# Nanobody variants against an HxlR family regulator

The target was a DNA-binding HxlR family transcriptional regulator from Methanococcus maripaludis.

Target sequence: MILKILSKKHVKEILKTIESHKSIYYGQLKKETGLNSGNLSKLLNELLDFGFITKEEVPTDTKIINVYYDLTEKGKEALKVYEIIDRLS

Starting nanobody, numbered sequentially along the chain: QVQLQESGGGLVQAGGSLRLSCAASGYTDDIDVMAWYRQAPGKEREFVAAIYFDGSINYADSVKGRFTISRDNAKNTVYLQMNSLKPEDTAVYYCAAIDFGDEGEKTYWGQGTQVTVSS

Modelled complex:
Amino acid sequence: MILKILSKKHVKEILKTIESHKSIYYGQLKKETGLNSGNLSKLLNELLDFGFITKEEVPTDTKIINVYYDLTEKGKEALKVYEIIDRLS
Amino acid sequence: QVQLQESGGGLVQAGGSLRLSCAASGYTDDIDVMAWYRQAPGKEREFVAAIYFDGSINYADSVKGRFTISRDNAKNTVYLQMNSLKPEDTAVYYCAAIDFGDEGEKTYWGQGTQVTVSS
Repeated sequence: MILKILSKKHVKEILKTIESHKSIYYGQLKKETGLNSGNLSKLLNELLDFGFITKEEVPTDTKIINVYYDLTEKGKEALKVYEIIDRLS
Repeated sequence: QVQLQESGGGLVQAGGSLRLSCAASGYTDDIDVMAWYRQAPGKEREFVAAIYFDGSINYADSVKGRFTISRDNAKNTVYLQMNSLKPEDTAVYYCAAIDFGDEGEKTYWGQGTQVTVSS
């Protein structure tokens, strides 16, 4: 289950991008990954459901809610899986 | 880019109902939010409701419990069901489509549809 999710296309890139920004705005994450709204939103929901990331909702003066993402401790541990894979090659 | 066409406005008695529609066309793949705003004569445009691509929804306090936003992804259409209408709901209603960018957002607007609620 966890390895299946971590092996999905773009998941490594998403997690690393979140790590590099500490707390990343959704729009910036979309630009840096190049994913469209549907693909990115689906993957983010899966990562939220498994507890790899957290979501912070910030109201704006137009009342549209901006969303920021950050890694949980579990998400930081998930990044170590990719480090181990890199060392095994 | 993105074109929005509102429909469903009109004249209705207080306590009545209307359903607004907003059909989106063009390049819609990067639209993150569909929203409704309204502007009464002499007032600033105000937020009414939004539906986000992840399915979450928020409403202005003044319409909560009376208005319902929904989406039909197959038709690229968003709806605003307006129940228990009051004279203070009289306004031009605008559909907005929002693409979140790096440090801000790109918003596309429809032309608006008039809603008039008589007492």

Every structure and outcome below came from prediction, and no binding was measured.

## D30Q

The D30Q variant ranked about level with the starting nanobody, which remained the working design. Asp30, in the binder's CDR1, hydrogen-bonded to target Lys30 and Ser37 through its backbone, so a different side chain could make the same bonds. Gln30 kept them and also lay against target Lys30 and Asn36, but the added packing brought no evident benefit.

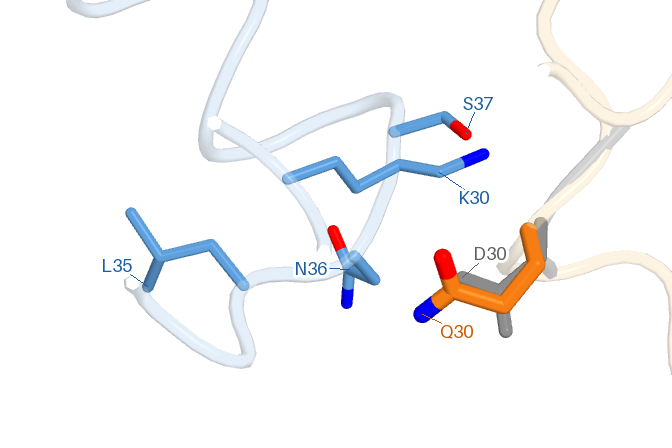
D30Q is shown with the old side chain in gray, the new one in orange and target Lys30, Leu35, Asn36 and Ser37 in blue. Each close-up shows one of several predicted models, with close polar atoms joined by dashes; the text follows the consensus of the predictions, so the two can differ.

## D32N

D32N caused a large predicted loss and was dropped. Asp32 in CDR1 had hydrogen-bonded to target Tyr26 and Ser37, rested against Tyr26 and formed a salt bridge with target Lys30. With Asn32, the nanobody could not be placed reliably on the target. Asparagine has nearly the same shape but lacks the charge and swaps an acceptor oxygen for a donor group, which suggested that the carboxylate itself mattered.

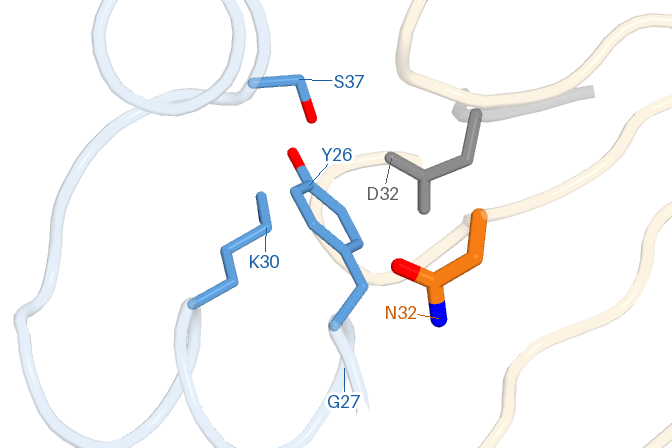
D32N is shown with target Tyr26, Gly27, Lys30 and Ser37.

## D99E

D99E left the ranking about where it was and was not adopted. Asp99 in CDR3 formed a salt bridge with target Lys30, whereas the longer Glu99 found no consistent partner. This bridge therefore seemed dispensable, perhaps because binder Asp32 already paired with the same lysine.

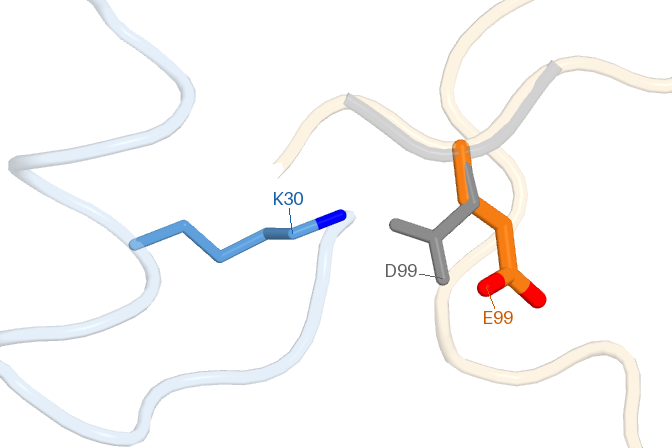
D99E is shown beside target Lys30.

## Y52F

The Y52F variant ranked far lower than the working design. Tyr52 in CDR2 lay against target Ile65 and hydrogen-bonded to its backbone, in a strand of the target. Phenylalanine keeps the ring and lacks only the hydroxyl, yet the variant had no dependable binding mode. The hydroxyl's bond to the strand probably helped fix the nanobody in place, and Tyr52 was retained.

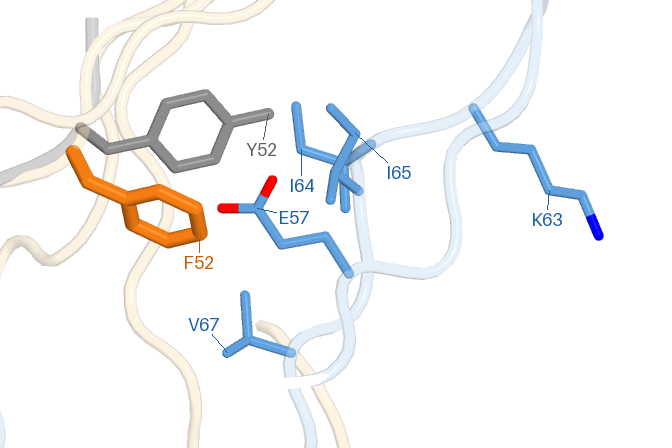
Y52F is shown with target Glu57, Lys63, Ile64, Ile65 and Val67.

## E103S

E103S was neutral in silico and was not carried forward. Neither Glu103 nor Ser103 in CDR3 made a lasting contact with the target, so shortening the side chain and removing its charge apparently left the interface undisturbed.

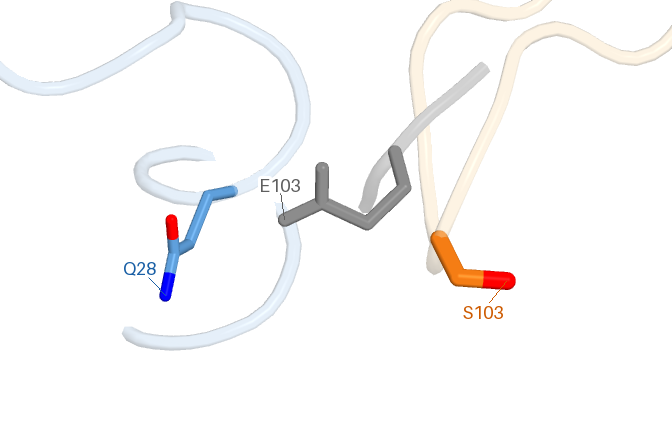
E103S is shown with target Gln28.

## F100L

With F100L, the ranking held steady and the working design stayed as it was. Phe100 in CDR3 packed against target Tyr25, Tyr26 and Ile64, and its backbone hydrogen-bonded to target Lys30. Leu100 kept only the contact with Tyr26, while binder Glu103 gained a salt bridge to target Lys31. That new pairing may have offset what the smaller side chain gave up.

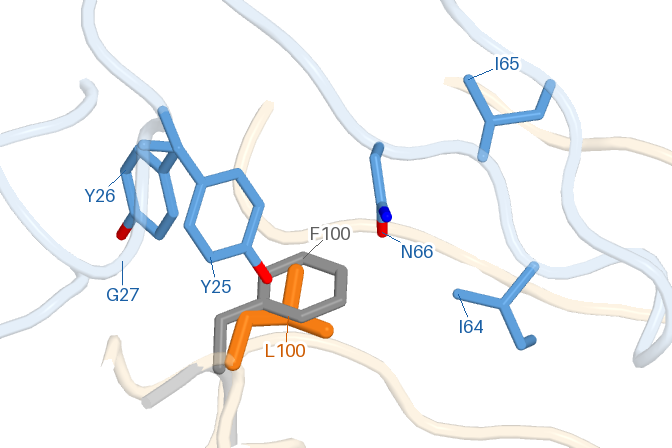
F100L is shown among target residues including Tyr25, Tyr26 and Ile64.

## Y52W

Y52W underperformed the working design in silico and was set aside. Like tyrosine, Trp52 hydrogen-bonded to the backbone of target Ile65, and its packing spread from Ile65 to target Tyr26, Ile64 and Val67. Binder Asp30 and Asp32 also settled against target Lys30.

However, binder Tyr37 lost its bond to the backbone of target Thr62, and binder Phe100 came away from target Tyr26 and Ile64. The preserved bond to Ile65 may explain why the loss was milder than with phenylalanine, while the bulkier ring seemed to displace other contacts.

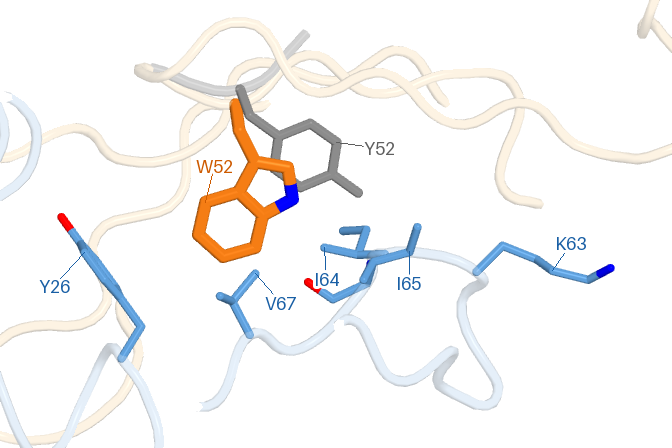
Y52W is shown with target Tyr26, Lys63, Ile64, Ile65 and Val67.

## V33L/F100W

The double change V33L/F100W gave a large predicted loss and was not kept. Val33 in CDR1 had only grazed target Ile64, while binder Phe100 lay against that residue and target Tyr25 and Tyr26. With both enlarged, the predicted complex became unreliable. Crowding around Ile64 was a plausible cause, although neither change was tested alone.

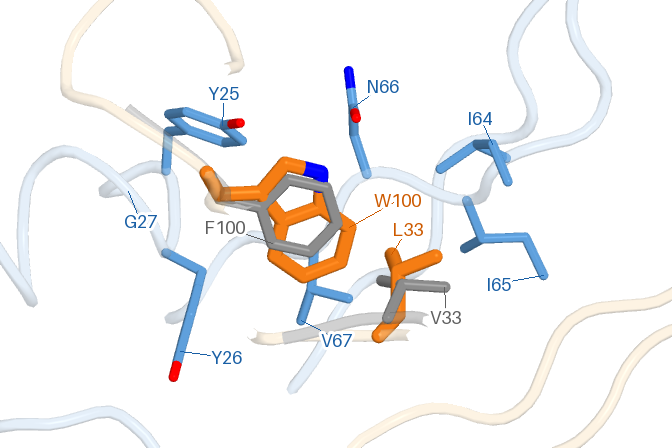
V33L/F100W is shown with target residues including Tyr25, Tyr26, Ile64 and Ile65.

## I98W

I98W made little difference to the ranking and was not taken up. Ile98 in CDR3 rested against target Ile64, and Trp98 did the same, while binder Asp32 picked up some packing against target Lys30. The position apparently had room for a much larger hydrophobic side chain, but the extra bulk reached no new partner.

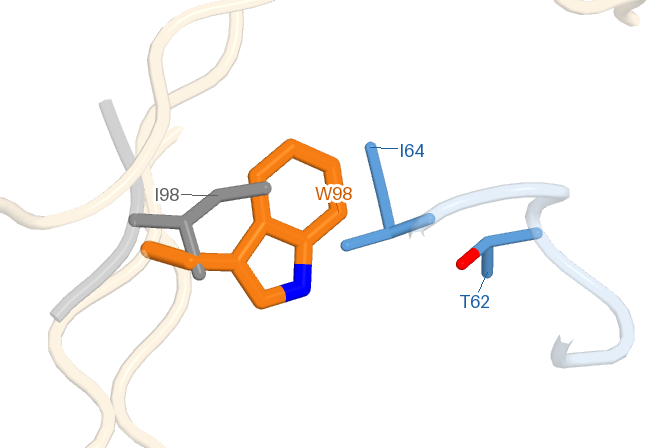
I98W is shown with target Thr62 and Ile64.

## D30Y/D32K

D30Y/D32K ranked far lower, so both aspartates stayed. Binder Asp30 and Asp32 had each engaged target Lys30 and Ser37, with Asp32 also contacting target Tyr26, but the variant found no convincing position on the target. Lys32 put a positive charge where an acid had paired with a lysine. Repulsion would fit the need for a carboxylate suggested by D32N, though binder Tyr30 may also have contributed.

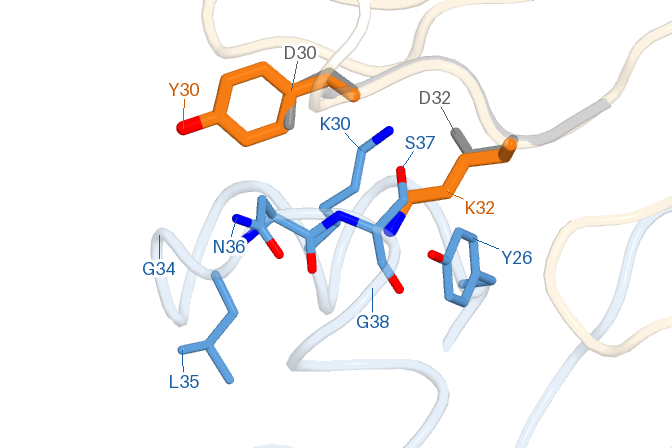
D30Y/D32K is laid onto the working design's pose, with target residues including Tyr26, Lys30, Asn36 and Ser37.

## D99Q

The D99Q variant roughly tied with the working design, which kept Asp99. The neutral glutamine gave up the salt bridge from CDR3 to target Lys30 and made no persistent contact in its place. As with D99E, the bridge disappeared at no clear cost, strengthening the inference that it contributed little.

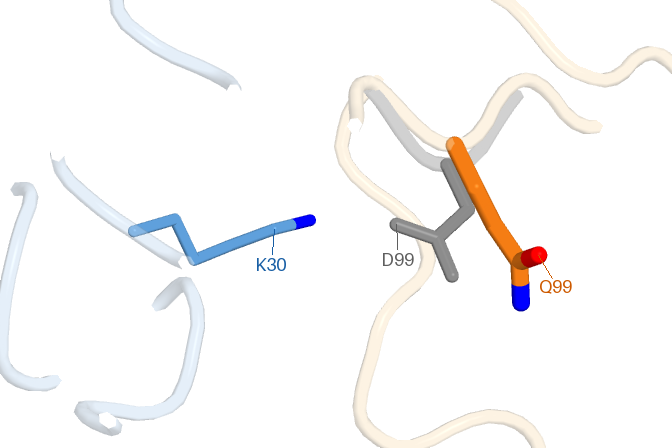
D99Q is shown beside target Lys30.

## D30N/G101I

D30N/G101I outperformed the working design in silico and replaced it. Asn30 in CDR1 made the same backbone hydrogen bonds to target Lys30 and Ser37 as the aspartate had. In CDR3, Gly101 had brushed target Tyr25 and Gly27, and Ile101 touched these and target Gln28 just as lightly.

These small differences did not explain the gain. Replacing glycine with a branched residue may have stiffened the loop, but the changes came together and neither could be credited alone.

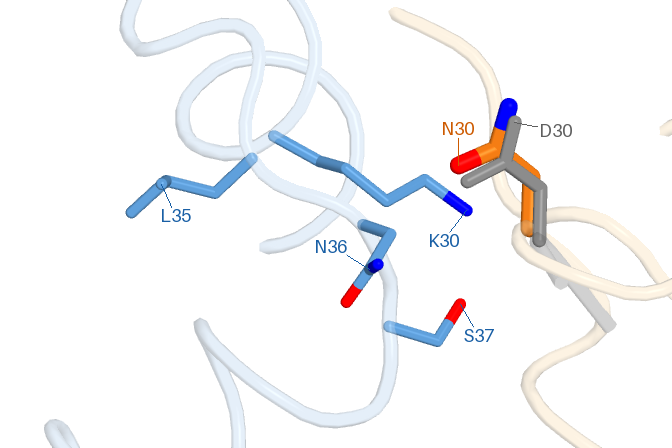
The D30N change is shown with target Lys30, Leu35, Asn36 and Ser37.

## A50Y

A large predicted loss followed A50Y, and alanine was retained. Ala50 in CDR2 had made only glancing contact with target Ile64. Tyr50 packed against target Lys63 and Ile64 and hydrogen-bonded to the backbone of target Thr62.

Meanwhile, binder Tyr37 lost its own bond to that backbone, binder Tyr52 no longer lay against target Ile65, and binder Asp29 lost a backbone bond to target Ser37. The large ring seemed to win its contacts by disturbing the fit elsewhere.

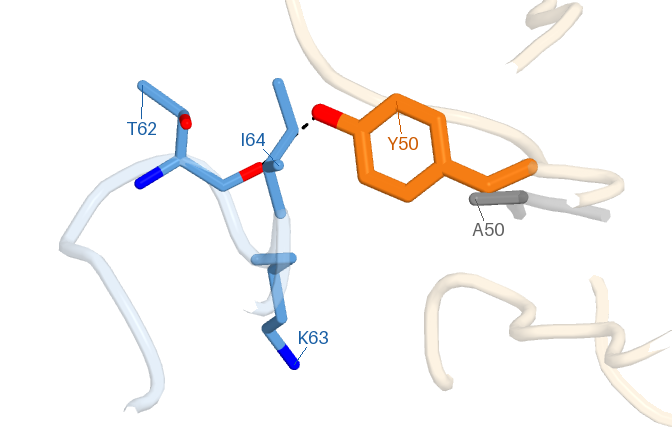
A50Y is shown with target Thr62, Lys63 and Ile64.

## Y52I

Y52I underperformed by a wide margin in silico and was discarded. Ile52 still rested against target Ile65, but its side chain could not make tyrosine's hydrogen bond to the backbone there. Binder Phe53 left target Ser37 and met target Tyr26 and Val67, and binder Asp54 came close to the like-charged target Glu57. The bonds from binder Asp29 to target Ser37 and from binder Tyr37 to target Thr62 were also lost. Without its polar anchor, CDR2 appeared to slip into a less favorable position.

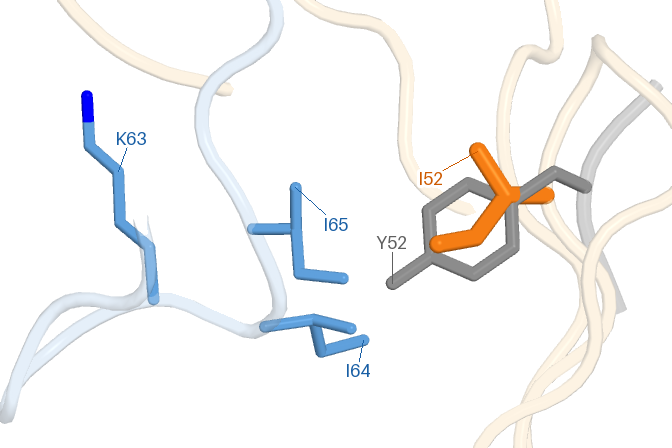
Y52I is shown with target Lys63, Ile64 and Ile65.

## D102Q

D102Q brought a predicted gain and joined D30N/G101I in the working design. Asp102 in CDR3 had lain against Gln28 and Lys31, in a target helix, and formed a salt bridge with Lys31. Gln102 kept both packing contacts without the bridge, so the contacts alone did not account for the result. One possibility was that a neutral amide cost less to withdraw from water than a carboxylate, outweighing the lost charge pair.

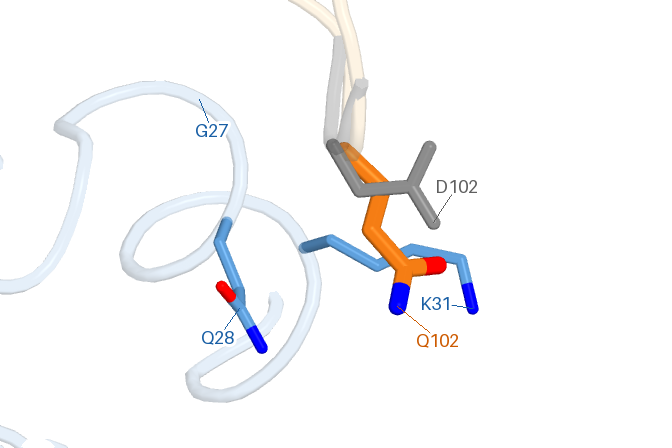
D102Q is shown with target Gly27, Gln28 and Lys31.

## Y52L

The Y52L variant ranked far below the working design and was dropped. Where binder Tyr52 had both packed against target Ile65 and bonded to its backbone, leucine offered only a hydrophobic surface, and no trustworthy complex emerged. Like phenylalanine and isoleucine, it lacks a side-chain hydrogen-bond donor, which again pointed to the importance of that bond.

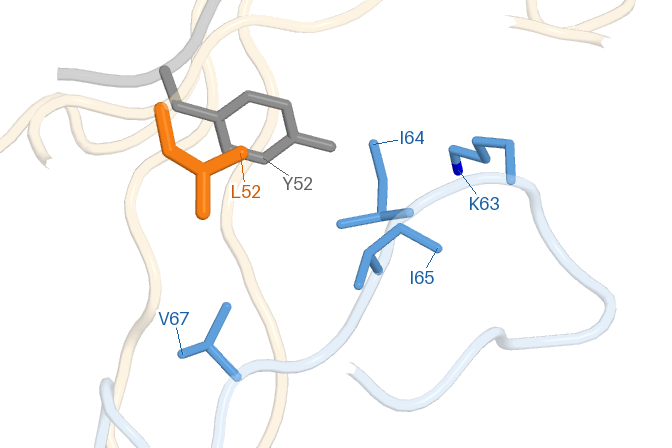
Y52L is shown with target Lys63, Ile64, Ile65 and Val67.

## F53I

F53I ranked higher and was carried into the working design. Phe53 in CDR2 had rested on Ser37 and Gly38 of a target helix. Ile53 kept both contacts and added target Ser41, one turn further along, although binder Asp29 and Ile31 lost backbone bonds to target Ser37 in this comparison. The compact, branched side chain may have fitted these small helix residues better than a flat ring did.

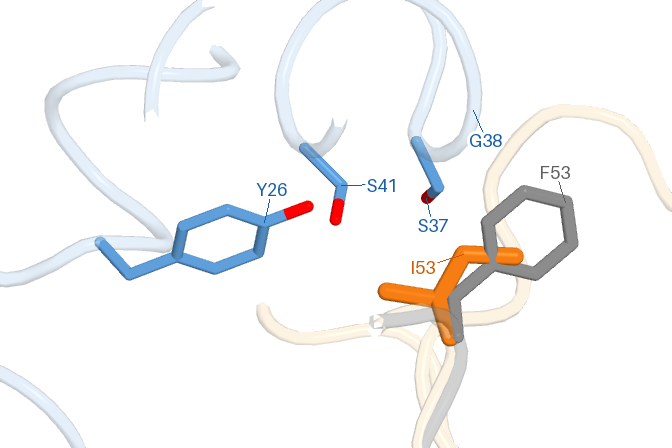
F53I is shown with target Tyr26, Ser37, Gly38 and Ser41.

## D30N/F53I/G101I/D102Q

The best design overall combined D30N/F53I/G101I/D102Q and ranked far higher than the starting nanobody. Its interface was predicted with confidence. The final model did include a backbone bond between binder Asp29 and target Ser37, so the loss of that bond with F53I was uncertain.

Final sequence: QVQLQESGGGLVQAGGSLRLSCAASGYTDNIDVMAWYRQAPGKEREFVAAIYIDGSINYADSVKGRFTISRDNAKNTVYLQMNSLKPEDTAVYYCAAIDFIQEGEKTYWGQGTQVTVSS

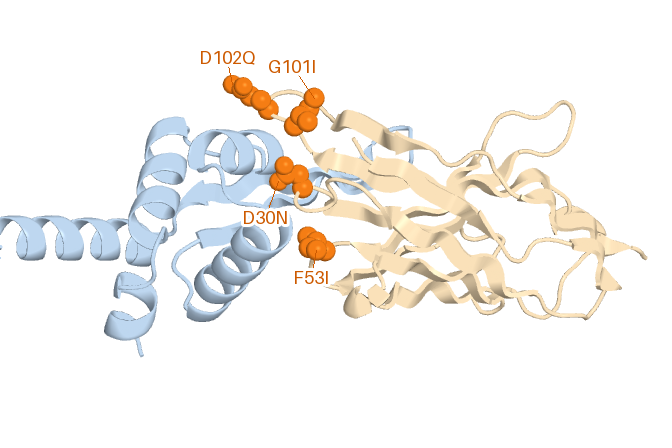
The whole final complex is shown with the target in pale blue, the binder in pale orange and the side chains changed by D30N/F53I/G101I/D102Q as orange spheres.

## What the predictions favored

The predictions favored two polar anchors on the binder. One was the carboxylate of Asp32, set among target Tyr26, Lys30 and Ser37. The other was Tyr52, whose ring and hydroxyl met target Ile65 and its backbone. Binder Tyr37, Phe47, Asp54 and Asn58 added contacts on and beside the target's strands, though they were never varied.

Around these anchors, the models preferred isoleucine to phenylalanine at binder position 53, neutral glutamine to aspartate at 102, and Asn30 together with Ile101. Positions 98 and 100 supplied hydrophobic packing and accepted tryptophan and leucine, respectively, while 99 and 103 were indifferent to the changes tried.

The changes to avoid were removing the negative charge at binder position 32, replacing Tyr52, especially with a side chain unable to hydrogen-bond, putting a large ring at 50, and enlarging 33 and 100 together. Extra contacts brought no predicted gain when they came at the expense of the existing fit along target Thr62 to Ile65.